The binder covered a patch of strands, with neighbouring helices and loops, on an HMA domain-containing protein from a Flavobacteriales bacterium. All structures and binding effects described here were computed, and only experiments could confirm them.

Target sequence: MKKNIIFLLISVSAALSSYAQKNNHTVFKELKAGTSARVTVDVAKYDATTILNLENELNAYFQKMSSEVVSSNRANELAVATTKKNITISYNDEIPVQDLISTFKKHGVSCRPKK

Starting minibinder, 75 residues: SYILAARIRRLGREILRILYAVGTGNPNVRRLIIKTNIYLDEADALDPEKGVEDLEDIYEQLQIVLRQAEALANQ

The predicted pose of the binder on its target:
Amino acid sequence: MKKNIIFLLISVSAALSSYAQKNNHTVFKELKAGTSARVTVDVAKYDATTILNLENELNAYFQKMSSEVVSSNRANELAVATTKKNITISYNDEIPVQDLISTFKKHGVSCRPKK
Amino acid sequence: SYILAARIRRLGREILRILYAVGTGNPNVRRLIIKTNIYLDEADALDPEKGVEDLEDIYEQLQIVLRQAEALANQ
């Protein structure tokens, strides 16, 4: 796959790692084939309506991906769980990370790592 | 509260029993199993005495999941 090289055609030297080229440093990471991840975002500073709307859109997105994109035996790797302080997302390599990032941005919720 | 933490574990086990009885061929069942385990893992990571508000929040969320699991079992 040479798409990353083409995308980085004007890119700086390899001394900067490929993860530095993303510009949007977030908790979501590109996953190797056949793997999954669970990430947790601190959302205590956001009001409950904002987080509910984000959760609803993520659930709808995962439901759509489960039926149209994700292999049927891997749909159980997709889930969203919220509390007042946290939103936890389980996802797999078949989910484009940018879709998750864009959804958080749409709702005004930061998904940057705390540390 | 150790009592609340124990109630959370019991509730999670009950939810999982219902979901496995409905059957993991249903994608909604599979999603609820993962959600339940996320909440149980979060509860297990909390100090039962210092994290009471967070445990209460988890307990409320699991009660919602229970109703969703029961709805699947009744369809």
């Amino acid at each position: 796959m040479k798409k990353n090289i083409i995308f980085l055609l004007i890119s700086v030297s390899a001394a900067l790692s490929s993860y530095a080229q993303k510009n949007n440093h977030t908790v979501f990471k590109e996953l190797k084939a056949g793997t999954s991840a669970r990430v947790t975002v601190d959302v205590a500073k956001y009001d409950a309506t904002t987080i509910l709307n984000l959760e609803n859109e993520l659930n709808a997105y995962f439901q759509k991906m489960s039926s149209e994109v994700v292999s049927s035996n891997r749909a159980n790797e997709l889930a969203v769980a919220t509390t007042k302080k946290n939103i936890t997302i389980s996802y797999n390599d078949e989910i484009p990370v940018q879709d998750l990032i864009s959804t958080f941005k749409k709702h005004g919720v930061s998904c940057r790592p705390k540390k | 509260s150790y009592i609340l933490a124990a109630r959370i574990r019991r509730l999670g086990r009950e939810i999982l029993r219902i979901l496995y009885a409905v059957g993991t061929g249903n994608p909604n069942v599979r999603r609820l199993i993962i959600k339940t385990n996320i909440y149980l893992d979060e509860a297990d990571a909390l100090d039962p005495e210092k994290g009471v508000e967070d445990l209460e929040d988890i307990y409320e969320q699991l009660q919602i999941v229970l109703r969703q699991a029961e709805a699947l079992a009744n369809q």

The binder's second helix supplied most of the starting interface, with help from D54 and D57 on its third helix. Each mutant was compared with its parent, the best design at that point.

The double mutant Y39I/D57W ranked far lower than the starting design. Binder Y39 had rested on target A81, T82 and T83, and binder D57 on target T83 and K84, each also hydrogen-bonding to the target's backbone. The mutant could not be placed reliably on the target, and neither mutation could be blamed alone.

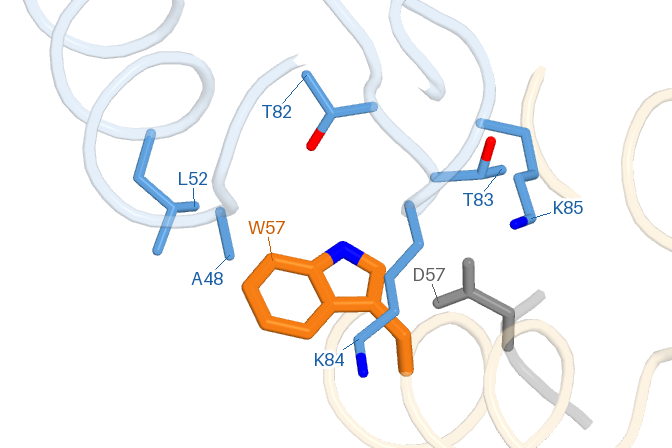
D57W is shown with the old side chain in gray, the new one in orange, and target residues including T83, K84 and K85 in blue. Each close-up shows one of several predicted models, with close polar atoms joined by dashes; a bond that most other predictions lack is treated as absent in the text.

E42A left predicted affinity about the same and was not kept. Alanine gave up the hydrogen bond to target T88, and the salt bridge from binder K35 to target E55 also disappeared. Neither interaction seemed essential in this parent.

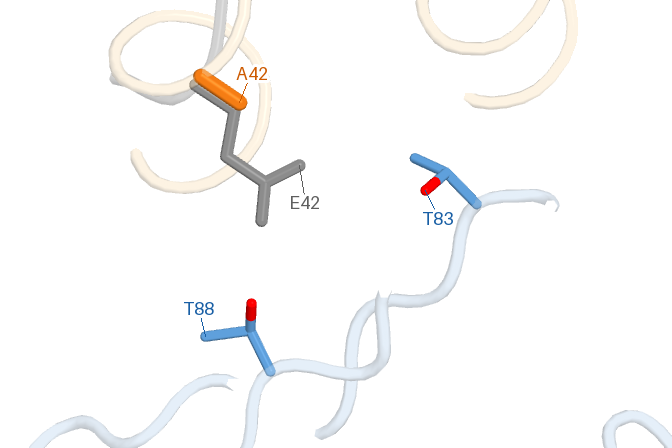
E42A is shown beside target T83 and T88.

K35A was expected to be a weaker binder. The lysine had paired with target E55 and leaned on A81, whereas alanine only grazed the strand from A79 to A81. Since E42A had lost the same salt bridge without penalty, the packing of the long side chain may have mattered more than its charge.

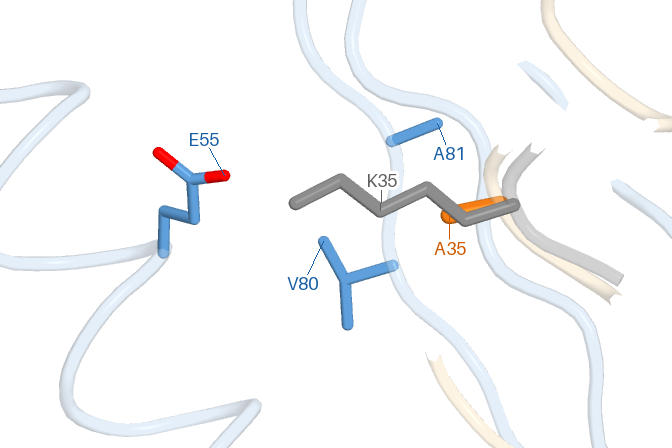
K35A is shown with target E55, V80 and A81.

N28Q/R31M was superior by the score and became the parent. Binder position 28 only brushed target Q63 before and after, while position 31 exchanged a hydrogen bond to target S66 for packing against A79. A flexible, nonpolar methionine plausibly suited this surface, although the two mutations were not tested separately.

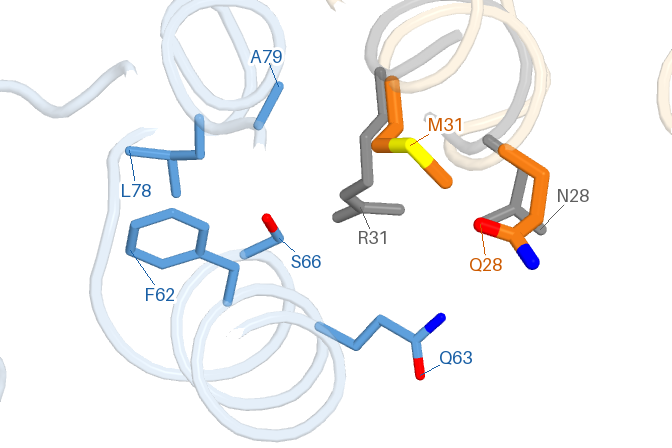
R31M and N28Q are shown with target F62, Q63, S66, L78 and A79.

With I34E, predicted affinity was far higher, and the mutation was carried forward. Isoleucine, midway along the second helix, had lain against target N76, E77 and A79. Glutamate still touched N76 and A79, and added a salt bridge to target R38 and a hydrogen bond to S90, probably satisfying polar partners that a hydrocarbon could not. Nearby, binder M31 gained contact with target F62 and Q63, and binder R30 with target A75, while binder Y39 lost target T83.

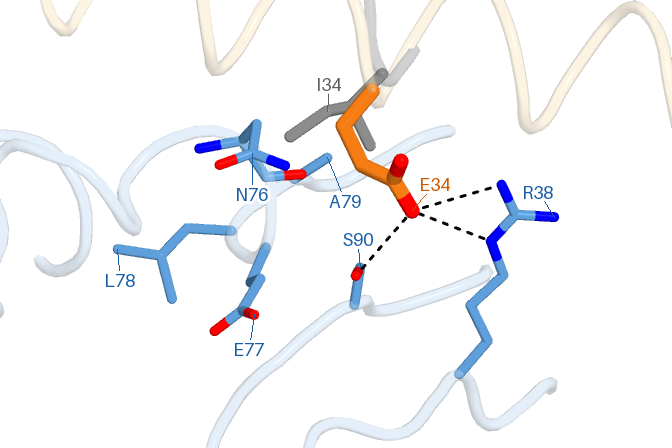
I34E is shown among target R38, N76, E77, A79 and S90.

E34M/I38L ranked lower than this new parent. Methionine preserved the packing at binder position 34 but lost the salt bridge and hydrogen bond, a likely source of the decline. Leucine at binder position 38 reached target A79 and S90 as well, and binder E42 switched its hydrogen bond from target T88 to N86, so other shifts may have contributed.

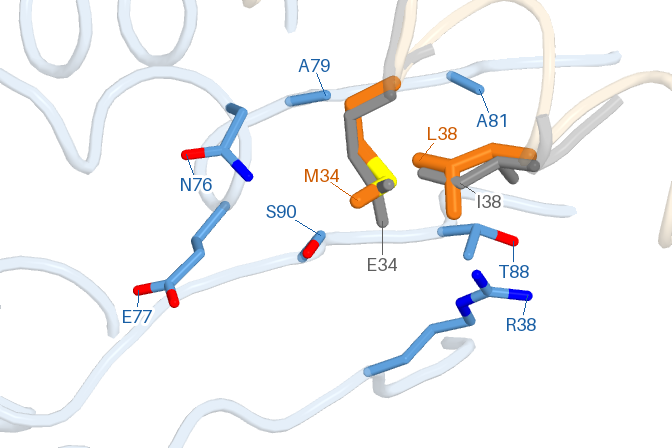
E34M and I38L are shown with target R38, N76, A79, A81, T88 and S90.

Y39W was expected to be a much weaker binder. Tryptophan covered target A81, T82 and T83 but lacked tyrosine's hydrogen bond to the T82 backbone. Further along the helix, binder M31 lost contact with target F62, A75 and L78, suggesting that the larger ring disturbed how the helix sat.

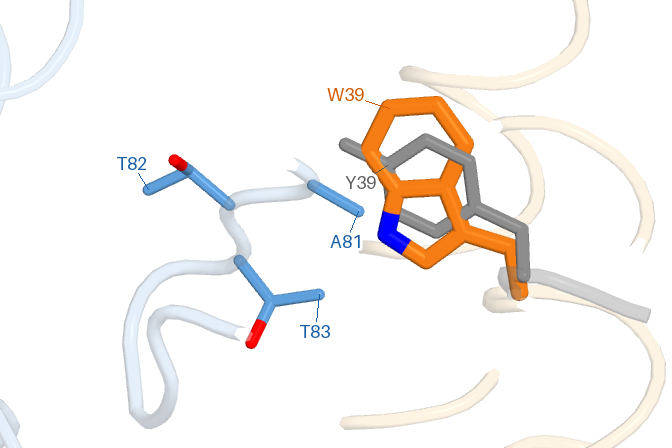
Y39W is shown against target A81, T82 and T83.

I38P/D54E was far inferior by the score. In the parent, binder I38 lay against target R38, A81 and T88, and binder D54 paired with target K85. The mutant gave no dependable bound model. Proline was the likelier cause, because it cannot donate a backbone hydrogen bond and tends to bend a helix.

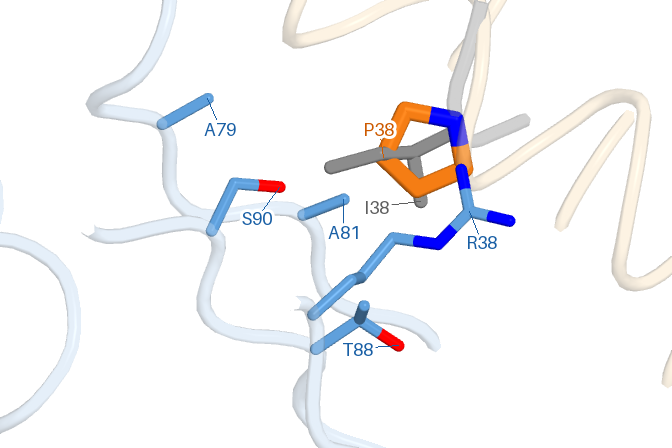
I38P is shown near target R38, A81 and T88.

Predicted affinity was lower for M31R/N37D. Arginine at binder position 31 recovered the hydrogen bond to target S66 and kept F62, Q63 and L78, but no longer reached A75. Binder position 37 only skimmed target R38 in either form. A charge beside the target's nonpolar F62 and L78 may have cost more than the hydrogen bond returned.

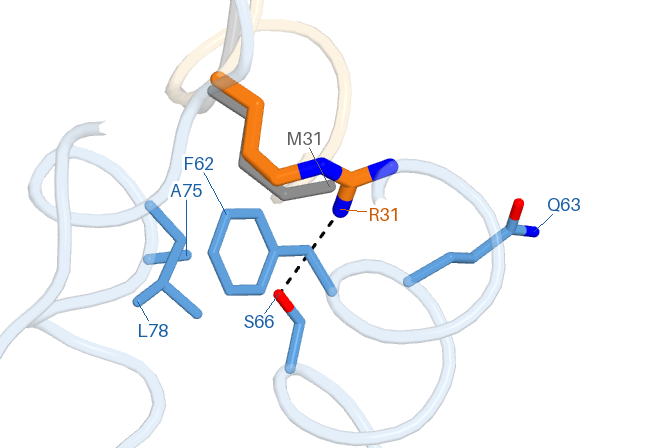
M31R is shown with target F62, Q63, S66, A75 and L78.

D54E alone ranked about level with the parent and was not adopted. The longer acid kept both the packing and the salt bridge with target K85. This tolerance pointed to proline as the problem in I38P/D54E.

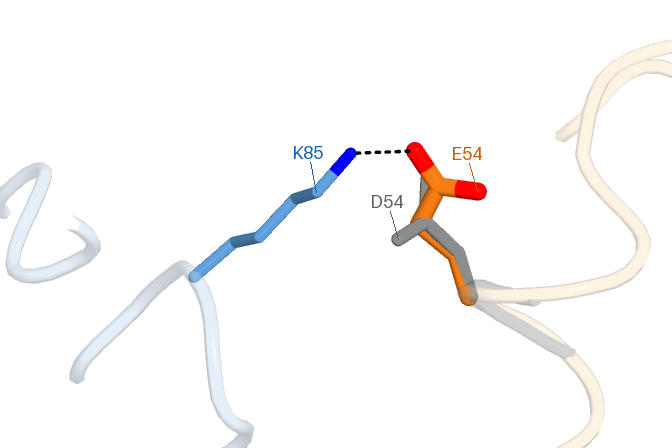
D54E is shown next to target K85.

N26R/E42M was comparable by the score, so the parent stayed. Binder position 26, in a loop, made no lasting target contact with either residue. Methionine at position 42 lost the hydrogen bond to target T88 and made only glancing contacts, again suggesting that this bond was dispensable.

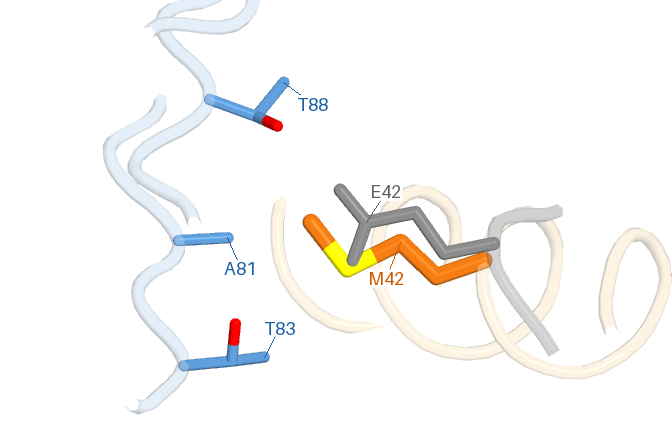
E42M is shown with target A81, T83 and T88.

The mutant D54N/I58L had lower predicted affinity. Neutral asparagine still lay against target K85 but could not form the salt bridge, while binder position 58 stayed at the fringe of target T83. Set beside D54E, this suggested that negative charge mattered at position 54, though an effect of I58L was not excluded.

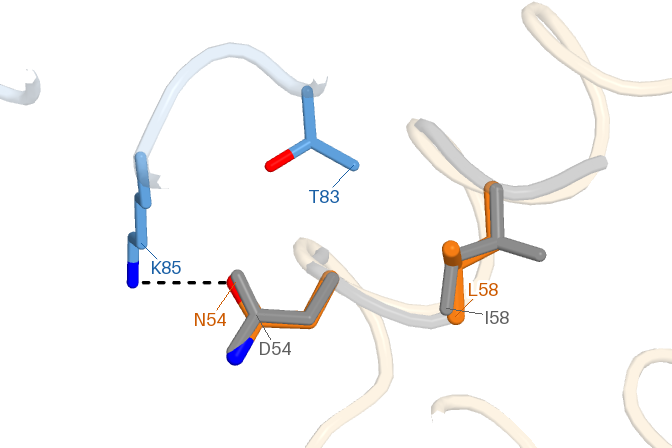
D54N and I58L are shown with target T83 and K85.

K50I made no appreciable difference to the ranking and was dropped. Neither lysine nor isoleucine in this binder loop engaged the target consistently.

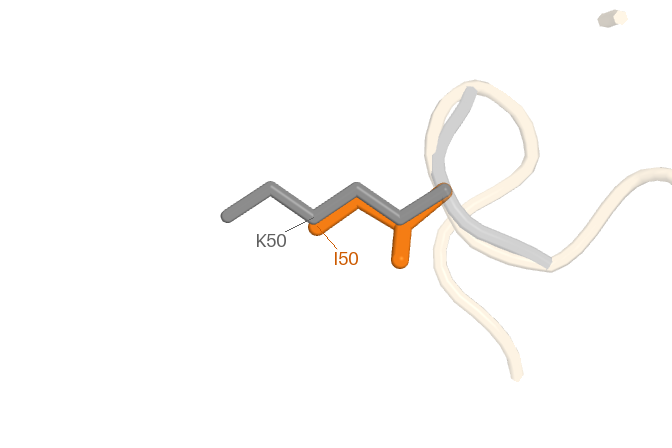
K50I is shown with no target residue close enough to draw.

R30K/D41Q was expected to bind about as well as the parent, which was retained. Lysine kept the packing against target N73, A75 and N76 without arginine's hydrogen bonds. Glutamine replaced the salt bridge to target R38 with a hydrogen bond, perhaps enough with binder E34 available to pair with that arginine.

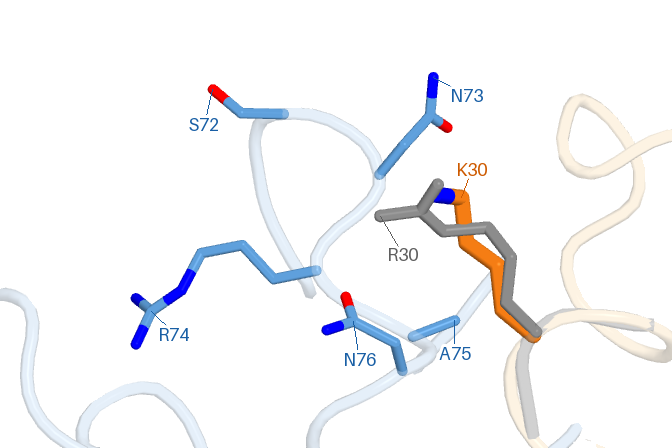
R30K is shown along target S72 to N76.

M31I/K35F ranked far lower. Binder M31 had nestled among target F62, Q63, A75 and L78, and binder K35 had spanned target E55, V80 and A81. A branched isoleucine or a rigid ring might have fitted poorly where flexible chains had been, but the modelled complex was too uncertain to supply an explanation.

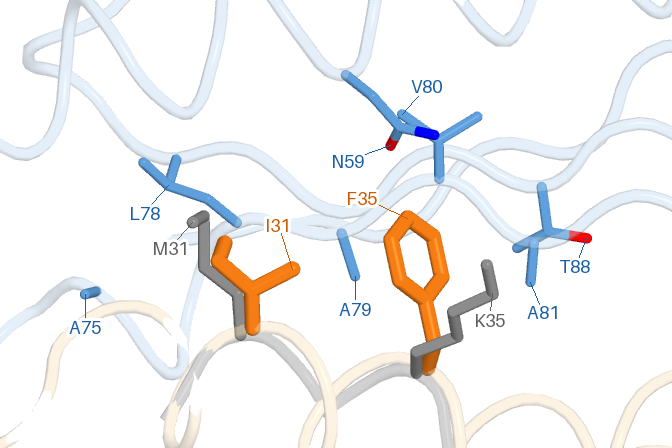
M31I and K35F are shown laid onto the parent's pose, near target A75, L78, A79, V80 and A81.

P27M/Y39F was inferior by the score. Methionine added packing against target S66, S67 and A75, where proline had made little contact. Phenylalanine stayed on target A81 to T83 but had no hydroxyl for the T82 backbone. Y39W had lost that bond too, making it a plausible cause, although Y39F was not tested alone.

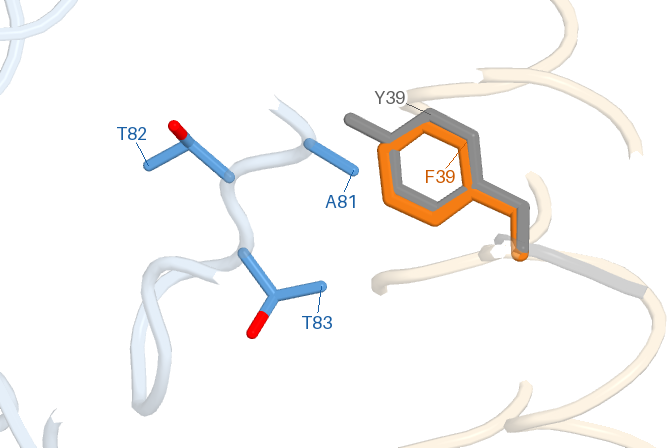
Y39F is shown beside target A81, T82 and T83.

Predicted affinity was essentially unchanged by R30T, and the parent stood. Threonine touched only target N76 and lost the hydrogen bonds to N73 and N76. As with R30K, the arginine's network appeared to contribute little.

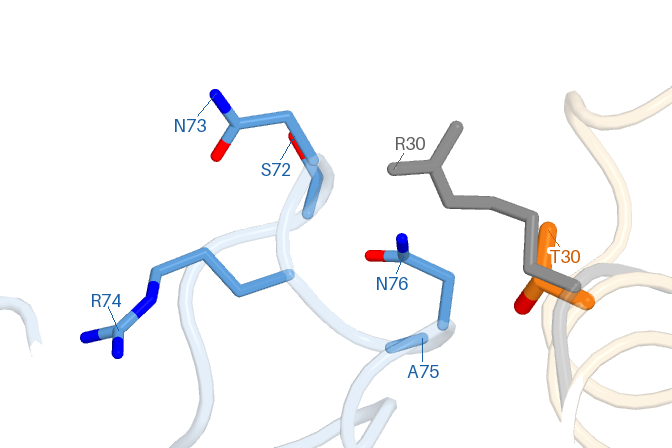
R30T is shown with target N73, A75 and N76.

M31R/E34T was expected to be a far weaker binder. Threonine hydrogen-bonded to the backbone of target N76 and touched A79, but did not reach R38 or S90. Arginine again bonded to target S66, this time without contacting F62 or A75. The decline was consistent with a cost at both binder positions, though their shares were unresolved.

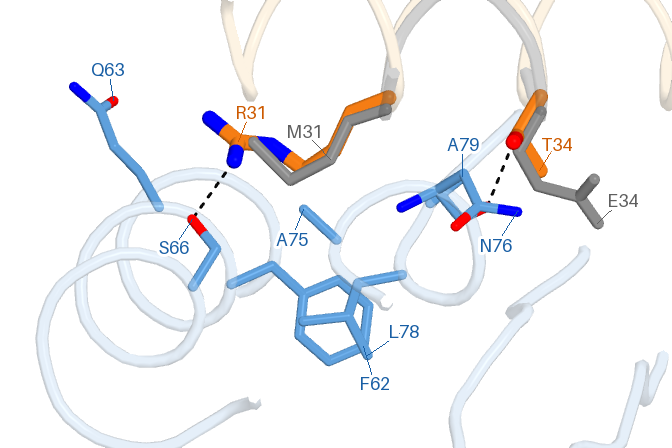
M31R and E34T are shown with target F62, Q63, S66, N76, L78 and A79.

The best design overall carried N28Q, R31M and I34E, ranked far higher than the start, and had a confidently predicted interface.

Final sequence: SYILAARIRRLGREILRILYAVGTGNPQVRMLIEKTNIYLDEADALDPEKGVEDLEDIYEQLQIVLRQAEALANQ

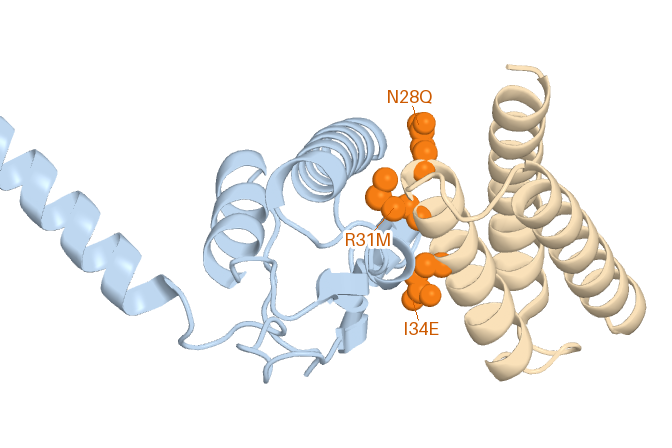
The final complex is shown with the target in pale blue, the binder in pale orange and the mutated side chains as orange spheres.

The predictions favored an unbroken second helix with glutamate at binder position 34, reaching target R38 and S90, and methionine at 31, against target F62 and L78. They also favored keeping the binder's long K35 and nonpolar I38 over the strands, Y39 with its hydroxyl at the target T82 backbone, and an acid of either length at 54 beside target K85. Binder positions 26, 30, 41, 42 and 50 tolerated the replacements tried. The clearest things to avoid were alanine at 35 and tryptophan at 39. Double mutants also argued, less directly, against proline at 38, arginine at 31, removal of the Y39 hydroxyl, and loss of the negative charge at 34 or 54.